The target is an NAD(+) diphosphatase from Acholeplasmataceae.

Target sequence: MKLLYCPTCGNKLSLKEIGDEGMIPYCQKCLKPWFDITYPTVIVLVVNENKEVLLLKQNEVTKDFYVLVAGYHQPGETLESTAIREVLEETGQVVNKFVYQKSFYYEKKDNIISGFIAYVKKQPFNQSLEVDELKWATIQEAKQLIKEGSIAYQMLELYI

Starting nanobody, numbered sequentially along the chain: QVQLVESGGGLVQAGASLRLSCAASGSTPDARPYINGWYRQAPGKQRELVAAIATPSRVTNYADSVKGRFTISRDRAKNMVYLQMNSLKPEDTAVYYCNFLWYINGEVHESWGQGTQVTVSS

A model of the two together, with the target as the first chain:
């Protein structure tokens, strides 16, 4: 995302050549370049001791498919702590082991997404208000409930 | 190695309050993400999560059965975790365990306390 106004002082930014980076938005008042930003996010395939995977329904995101735990990094967190927090916050599950898998670039939102597989001991659900439904699914059920070709589906395939 | 010791359990009547404490000693990974949790286990039942708090965000989560009655908190400087239990019910009778999870080098590590008995009489 390219910035149009300085986040510090509100001046309109102008393009300035900054070394090897090329033409970068620059604040003449703050004497500071403002490079493009991309928000770090996570996606988490949560698996229990019975090899069931945790699916979410968020009608604001899609009405037709289930998705995985996902969310934005917050200041002061590592991506690991983001993944652990999102699982706890959205589902009430406590991660006791997890493995980074890979990153994804999500062009529609200009997000970098870090993918984790997280292992929990199955607990009763305790969803956040923004989650409409939580479900433990077998692998076969999940293949039918997650949109084929999605990043969530790719995360499922990495587990298989 | 992190060692956890619970205290504050006991026998109380329904409607009373208790405050459980969990002292952590040893090398605690203050700069790393972790979760502190309180679990409970009644006779003949599986251990269940009661409350958890994540670090650094301080996001909390509670079992439905205790929402509005129990509060988890932590004192990071003292390596203490607390569970304030208000409006206690006989169904809260259980052994309560403190749990500490932390992340080192791509692995989650875990410590459990010995448990403290809470008994709520009608």
């Amino acid at each position: 995302m390219k910035l149009l106004y300085c986040p510090t002082c509100g001046n309109k930014l102008s393009l300035k050549e900054i070394g090897d980076e090329g033409m970068i938005p620059y604040c003449q008042k703050c004497l500071k370049p403002w490079f493009d930003i991309t928000y770090p996010t996570v996606i988490v395939l949560v698996v229990n001791e019975n090899k069931e995977v945790l699916l979410l329904k968020q009608n604001e995101v899609t009405k037709d498919f289930y998705v995985l735990v996902a969310g934005y990094h917050q200041p002061g967190e590592t991506l690991e702590s983001t993944a652990i927090r999102e699982v706890l916050e959205e589902t009430g599950q406590v991660v006791n082991k997890f493995v980074y898998q890979k990153s994804f670039y999500y062009e529609k939102k200009d997000n970098i997404i870090s993918g984790f597989i997280a292992y929990v001991k199955k607990q009763p659900f305790n969803q956040s208000l923004e989650v409409d439904e939580l479900k433990w699914a077998t692998i076969q059920e999940a293949k039918q409930l997650i949109k084929e070709g999605s990043i969530a589906y790719q995360m499922l395939e990495l587990y298989i | 190695q992190v060692q956890l010791v619970e205290s504050g359990g006991g026998l109380v009547q329904a409607g009373a309050s208790l405050r459980l404490s969990c002292a952590a000693s040893g090398s605690t990974p203050d700069a790393r993400p972790y979760i502190n949790g309180w679990y409970r286990q009644a006779p003949g039942k599986q251990r269940e999560l009661v409350a958890a708090i994540a670090t650094p965000s301080r996001v909390t989560n509670y079992a439905d059965s205790v929402k509005g009655r129990f509060t988890i908190s932590r004192d990071r400087a003292k390596n203490m975790v607390y569970l304030q239990m208000n409006s206690l019910k006989p169904e809260d009778t259980a052994v309560y365990y403190c749990n500490f999870l932390w992340y080192i080098n791509g692995e989650v590590h875990e410590s459990w306390g010995q448990g403290t008995q809470v008994t709520v009489s009608s």

All structures and changes in binding are computational predictions, not laboratory measurements.

## Mutant 1

Y103V replaces a CDR3 tyrosine that lies against the target's Glu80 and Phe98. Predicted affinity decreases, and the starting design remains the baseline. No reliable complex emerges, but valine is probably too short to span the helix and strand that carry these two target residues.

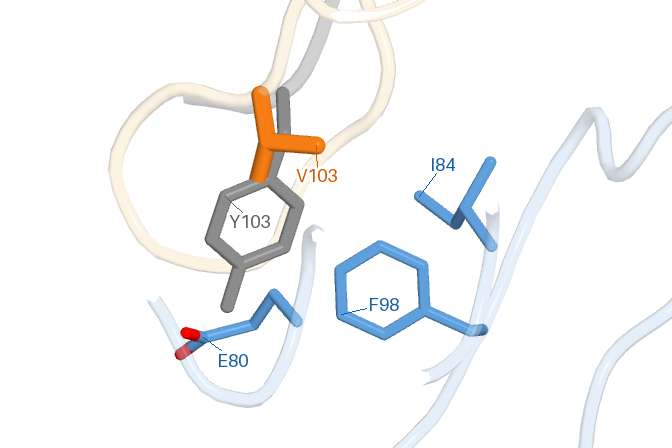
Y103V near target Glu80, Ile84 and Phe98, with the old side chain in gray, the new one in orange and target residues in blue. In every panel, a dashed line is a polar contact in that particular model; the text goes by what most predictions agree on, which may be fewer bonds.

## Mutant 2

P33L/P56L/N61L/V108F alters all three CDRs. Pro33 has no consistent contact, Pro56 meets target Glu77, and Val108 rests on the target strand from Asn96 to Phe98. Asn61 touches target Gly92 and hydrogen-bonds to Asn126 and the Leu88 backbone.

The combination is predicted to weaken binding. Its placement is uncertain; leucine cannot supply the side-chain hydrogen bonds of Asn61, which may contribute, but no substitution is tested alone.

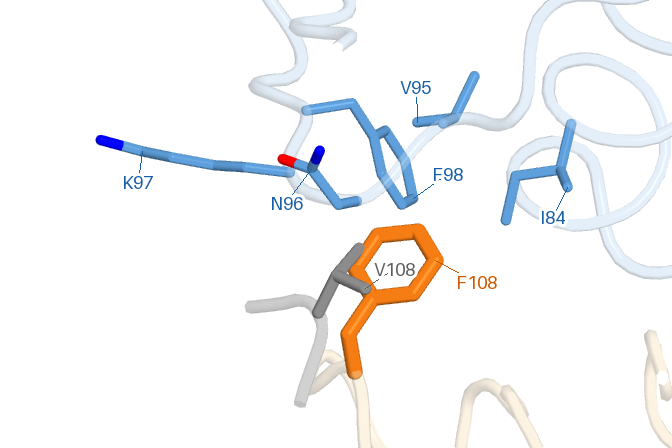
V108F beside target Ile84 and Val95 to Phe98.

## Mutant 3

I35F puts an aromatic ring in CDR1, where isoleucine contacts the target's Ile84 and Val94. This mutant is expected to be a weaker binder. Its contacts cannot be assigned, although the rigid, bulky ring may fit this hydrophobic patch less well than an aliphatic chain.

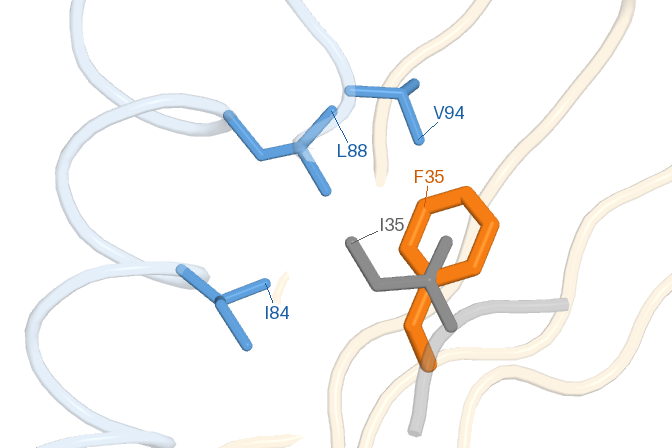
I35F with target Ile84, Leu88 and Val94.

## Mutant 4

P33H/P56H/N61K/Y103F replaces the noncontacting Pro33, along with Pro56 beside target Glu77, Asn61 at target Leu88, Gly92 and Asn126, and Tyr103 against target Glu80 and Phe98. The result is a predicted loss, with no well-defined binding mode. Removing two prolines could loosen the loops, and lysine may not reproduce the hydrogen bonds of Asn61, but these effects cannot be separated.

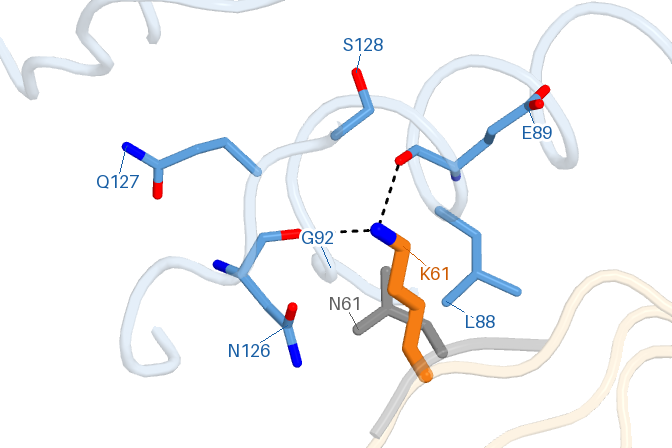
N61K among target Leu88, Glu89, Gly92 and Asn126.

## Mutant 5

I35G/V108P changes two hydrophobic contacts: Ile35 on target Ile84 and Val94, and Val108 on target Asn96 to Phe98. Predicted affinity decreases, and the complex is poorly defined. Glycine plausibly leaves a gap at the hydrophobic patch, while proline restricts the CDR3 backbone and removes its amide hydrogen next to a target strand. Either could be responsible.

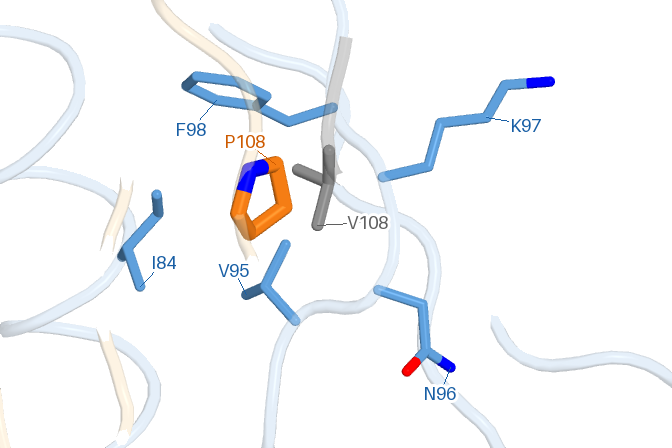
V108P alongside target Ile84 and Val95 to Phe98.

## Mutant 6

G106L adds a side chain to a CDR3 glycine that has no persistent target contact. The substitution is predicted to weaken binding. Contacts do not explain this, and no dependable complex is obtained. The loop may need a backbone conformation that glycine adopts more readily than leucine.

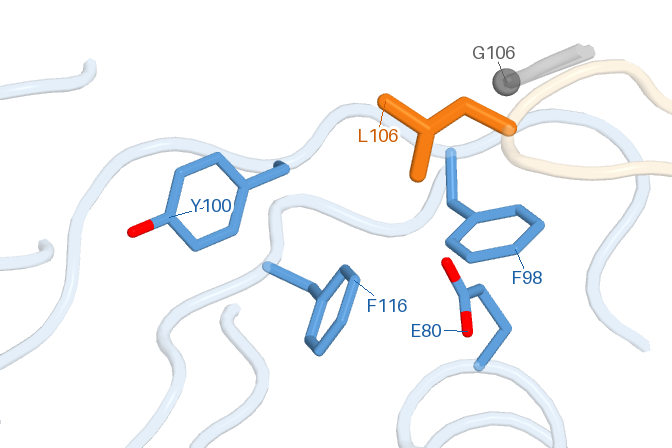
G106L with target Glu80, Phe98, Tyr100 and Phe116.

## Mutant 7

L101F/Y103Q changes two CDR3 residues. Leu101 only grazes target Val94, Val95 and Asn96, whereas Tyr103 sits against target Glu80 and Phe98. The pair gives a predicted loss and cannot be placed reliably. As with Y103V, removal of the aromatic ring at position 103 is a plausible cause, leaving the effect of L101F unresolved.

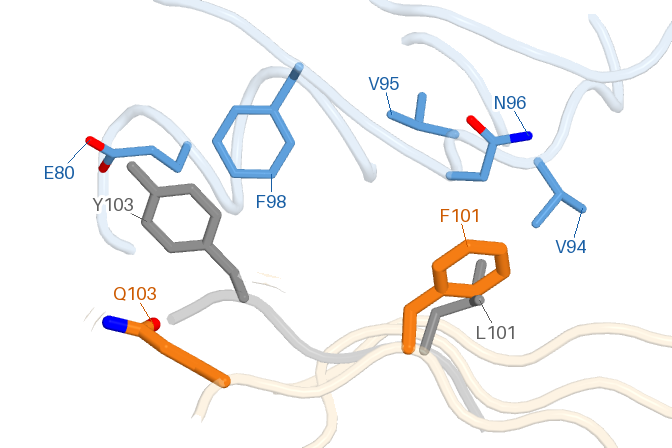
L101F/Y103Q near target Glu80, Val94, Val95, Asn96 and Phe98.

## Mutant 8

I35L/A54H reshapes the CDR1 residue that contacts target Ile84 and Val94 and enlarges a CDR2 alanine that scarcely reaches target Leu88. Predicted affinity increases, and this mutant becomes the baseline.

His54 lies against Ser81 and Arg85 of the target helix and hydrogen-bonds to both the side chain and backbone of Ser81. Leu35 retains the contact with target Ile84. Elsewhere, Tyr103 trades target Glu80 for Ile84 and gains a hydrogen bond to the target's Val95 backbone. Histidine probably helps by reaching polar groups that alanine cannot, although its contribution is not isolated from that of I35L.

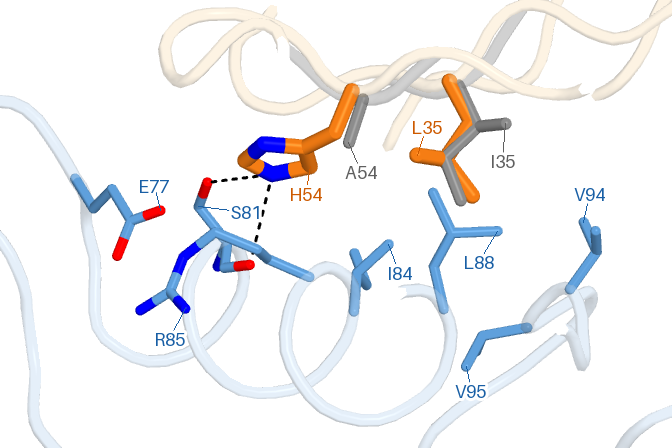
I35L/A54H with target Ser81, Ile84, Arg85, Leu88 and Val94.

## Mutant 9

L101F/E110N alters two CDR3 residues with little role at the baseline interface: Leu101 brushes target Val94, and Glu110 has no regular partner. A large predicted loss follows. The mutant has no reliable placement, and the sparse original contacts explain neither the size of the effect nor which substitution causes it.

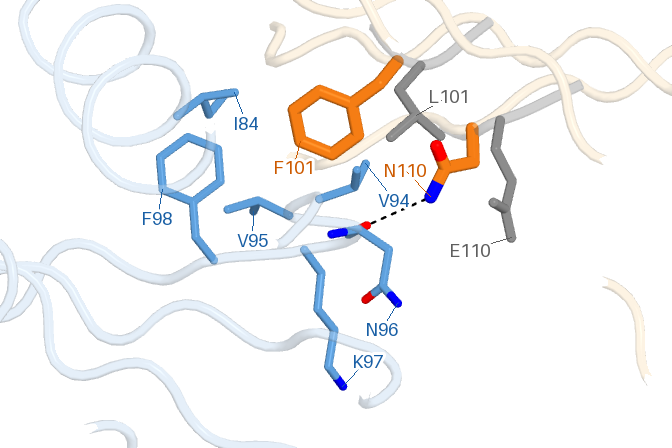
L101F/E110N near target Ile84 and Val94 to Phe98.

## Mutant 10

S57Y/L101S/Y103E/V108W spans CDR2 and CDR3. Ser57 lightly touches target Gln74, Glu77 and Arg85, Leu101 grazes target Val94, and Val108 meets target Asn96. Tyr103 contacts target Ile84 and Phe98 and hydrogen-bonds to the Val95 backbone.

This mutant is expected to be a much weaker binder, and its interface is unresolved. Glutamate at position 103 would put a charge against hydrophobic residues and near the target's acidic Glu80. The two new aromatic side chains might also crowd the interface.

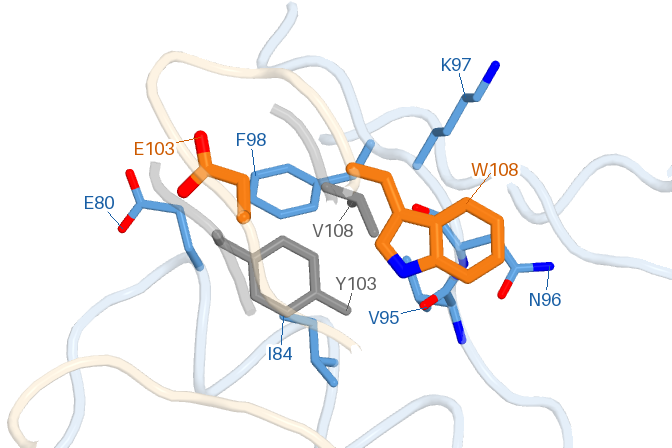
Y103E/V108W overlaid on the baseline pose, with target Glu80, Ile84 and Val95 to Phe98.

## Mutant 11

L101F/N105D/V108N/H109F is confined to CDR3. Leu101 marginally contacts target Val94 and Val108 rests on target Asn96, while Asn105 and His109 have no consistent partners. The combination is predicted to strengthen binding and is carried forward as the baseline.

Phe101 now lies along target Val95, Asn96 and Lys97. Asn108 contacts target Lys97 and Phe98 and hydrogen-bonds to the Phe98 backbone; Asp105 and Phe109 remain unengaged. In CDR1, Tyr34 gains contacts with target Ser81 and Ile84 and a hydrogen bond to Thr78. Meanwhile, Pro33 leaves target Ser81, and target Leu88 loses its contact with Ala52 and its backbone hydrogen bond to Asn61.

Closer engagement of the target strand probably outweighs these losses. L101F also appears in two mutants with predicted losses, so any benefit it brings seems to depend on the accompanying substitutions.

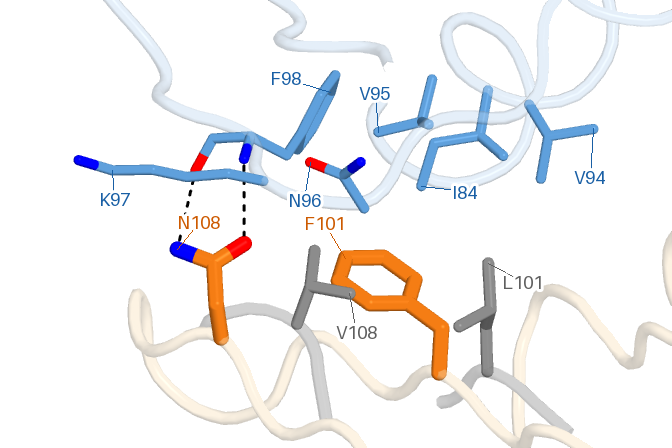
L101F/V108N beside target Ile84 and Val94 to Phe98.

## Mutant 12

Y34L/A52Y/T55S/V59W changes CDR1 and CDR2. Tyr34 hydrogen-bonds to target Thr78 and contacts Ser81 and Ile84. Ala52 meets target Val94, Thr55 skims target Ser81, and Val59 sits against target Arg85, Leu88 and Glu89.

Predicted affinity decreases sharply, and no credible complex results. Crowding by the large rings at positions 52 and 59 is a reasonable explanation, although all four substitutions could contribute.

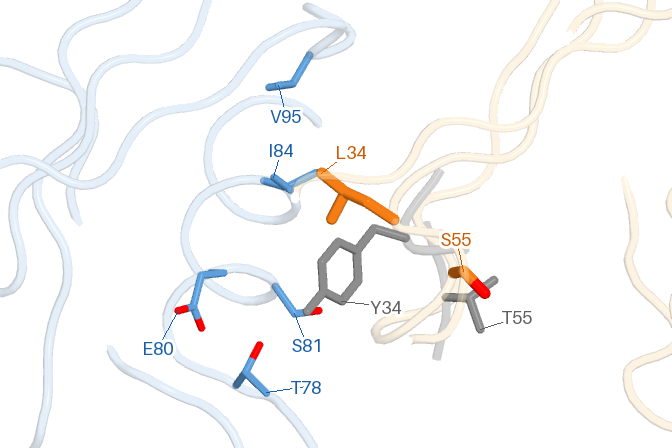
Y34L/T55S superimposed on the baseline pose, with target Thr78, Glu80, Ser81, Ile84 and Val95.

## Mutant 13

A52W alone replaces the CDR2 alanine next to target Val94. It is predicted to weaken binding greatly. New contacts cannot be established, but a space that accommodates a methyl group probably has no room for an indole. That interpretation also fits the preceding mutant, which carries tyrosine here.

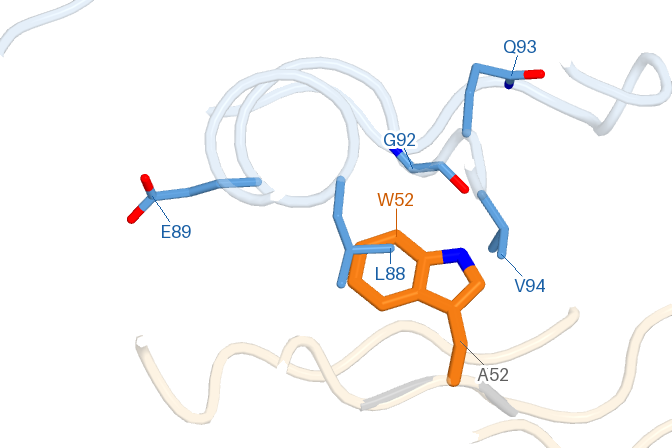
A52W overlaid on the baseline pose, among target Leu88, Glu89, Gly92, Gln93 and Val94.

## Mutant 14

V59I adds one carbon to the CDR2 valine that contacts Arg85, Leu88 and Glu89 on the target helix. The outcome is a predicted loss. Ile59 keeps target Leu88 and Glu89 but loses Arg85, and the binder's Asn61 no longer rests on Leu88. Even a little extra bulk appears to disturb how CDR2 sits on the helix.

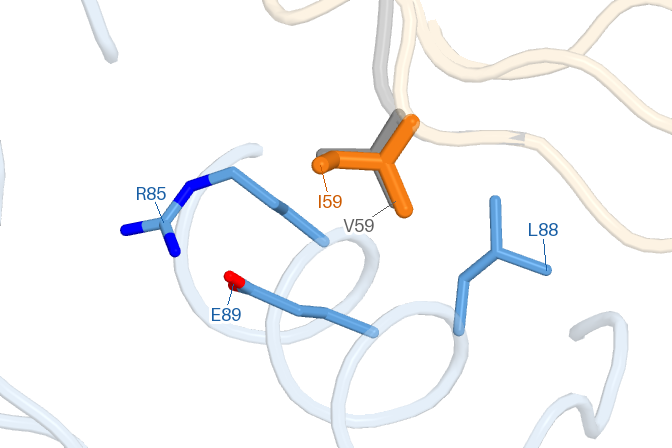
V59I against target Arg85, Leu88 and Glu89.

## Mutant 15

N36M replaces a CDR1 asparagine that makes no sustained contact with the target. The mutant is expected to be a stronger binder and becomes the baseline.

Met36 also lacks a target partner, so direct contacts do not explain the result. Nearby Tyr34 gains a contact with target Glu80, while Ala52 loses target Val94. Methionine may alter packing within the nanobody and thereby adjust the position of CDR1.

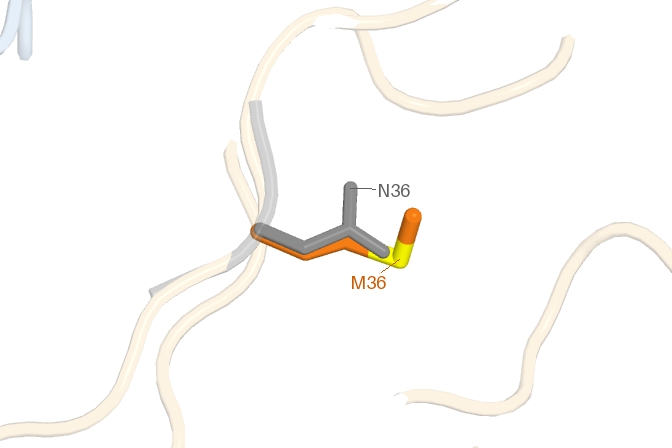
N36M, with no target residue close enough to be drawn.

## Mutant 16

L35K/V59S makes two hydrophobic positions polar. Leu35 contacts target Ile84, Val94 and Val95, and Val59 contacts target Arg85, Leu88 and Glu89. Predicted affinity decreases markedly, leaving the binding mode uncertain. Lysine would probably bury a charge in the hydrophobic patch, and serine would cover less of the helix than valine does.

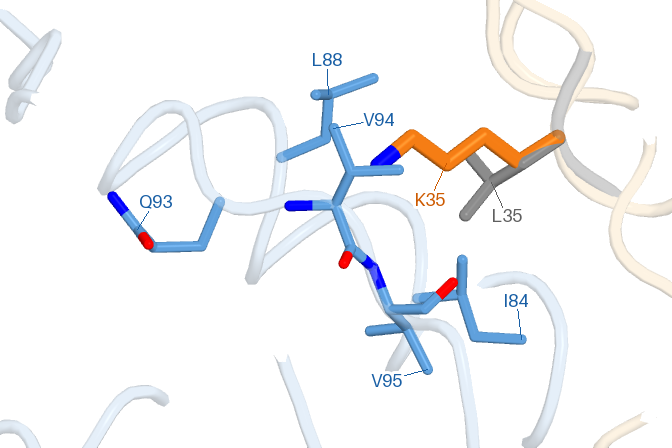
L35K placed on the baseline pose, with target Ile84, Leu88, Gln93, Val94 and Val95.

## Mutant 17

Y34L/W102I/I104V/E110N alters CDR1 and CDR3. Tyr34 hydrogen-bonds to target Thr78 and lies against Glu80, Ser81 and Ile84. Glu110 just reaches target Asn96, while Trp102 and Ile104 have no stable contacts. The set yields a predicted gain and is retained.

Leu34 keeps target Ser81 and Ile84 but gives up Thr78 and Glu80. Asn110 hydrogen-bonds to the backbone of target Asn96, and Ile102 and Val104 remain without partners. Ala52 regains target Val94 and Phe101 adds target Ile84, while Pro56 leaves target Glu77.

The new hydrogen bond and hydrophobic contacts may together account for the gain. Y34L and E110N each occur earlier in a mutant with a large predicted loss, illustrating that the outcome of a combination need not apply to each of its members.

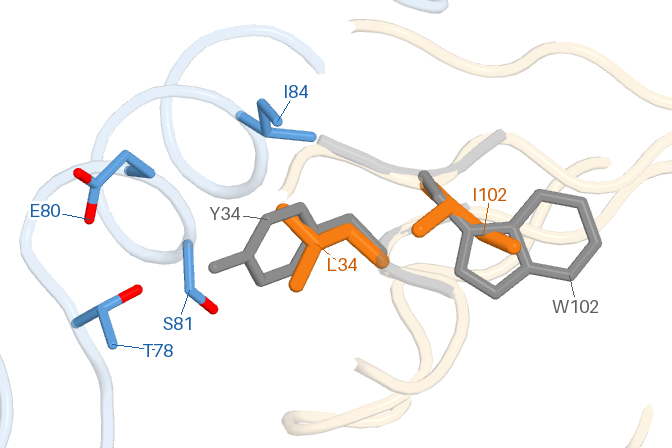
Y34L/W102I with target Thr78, Glu80, Ser81 and Ile84.

## Final design

Mutant 17 is the best design overall and is expected to be a much stronger binder than the starting nanobody. It accumulates I35L/A54H, L101F/N105D/V108N/H109F, N36M and Y34L/W102I/I104V/E110N.

Final sequence: QVQLVESGGGLVQAGASLRLSCAASGSTPDARPLLMGWYRQAPGKQRELVAAIHTPSRVTNYADSVKGRFTISRDRAKNMVYLQMNSLKPEDTAVYYCNFFIYVDGENFNSWGQGTQVTVSS

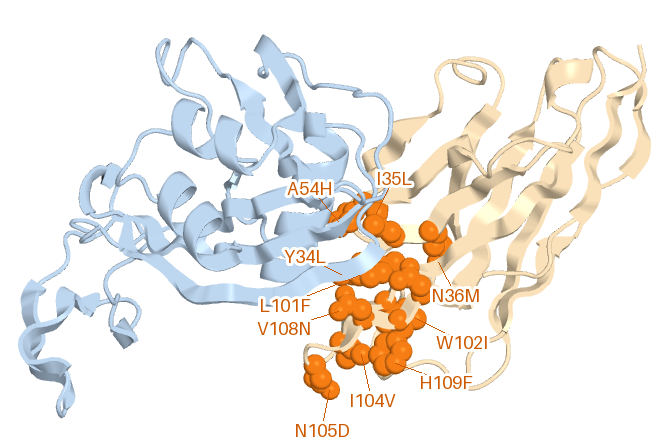
The final complex, with the target in pale blue, the binder in pale orange and side chains that differ from the start as orange spheres.

## What the predictions favor

The predictions favor a hydrophobic center bordered by neutral hydrogen-bonding groups. Binder Leu34, Leu35 and Phe101 gather around target Ile84, with the latter two also covering Val95. Small Ala52 and framework Leu49 meet target Val94. Along the target helix, the favored binder residues are His54, which hydrogen-bonds to Ser81, and a compact Val59 against Arg85, Leu88 and Glu89. Tyr103 bridges target Glu80 and Phe98, and every mutant that replaces it shows a predicted loss.

Asparagines appear well suited to the target's accessible backbone: binder Asn108 bonds to Phe98, Asn110 to Asn96, and Asn61 to Gly92 as well as to the Asn126 side chain. Away from direct contacts, the binder's Met36 and Gly106 are preferred over the alternatives examined, perhaps for their effects on loop shape.

Single substitutions argue against aromatic bulk at binder positions 35 and 52, enlargement of Val59, and shortening of Tyr103. With less certainty, because the evidence comes from combined substitutions, the predictions also disfavor charge at positions 35 and 103, replacement of Asn61, and proline or large aromatic side chains at position 108.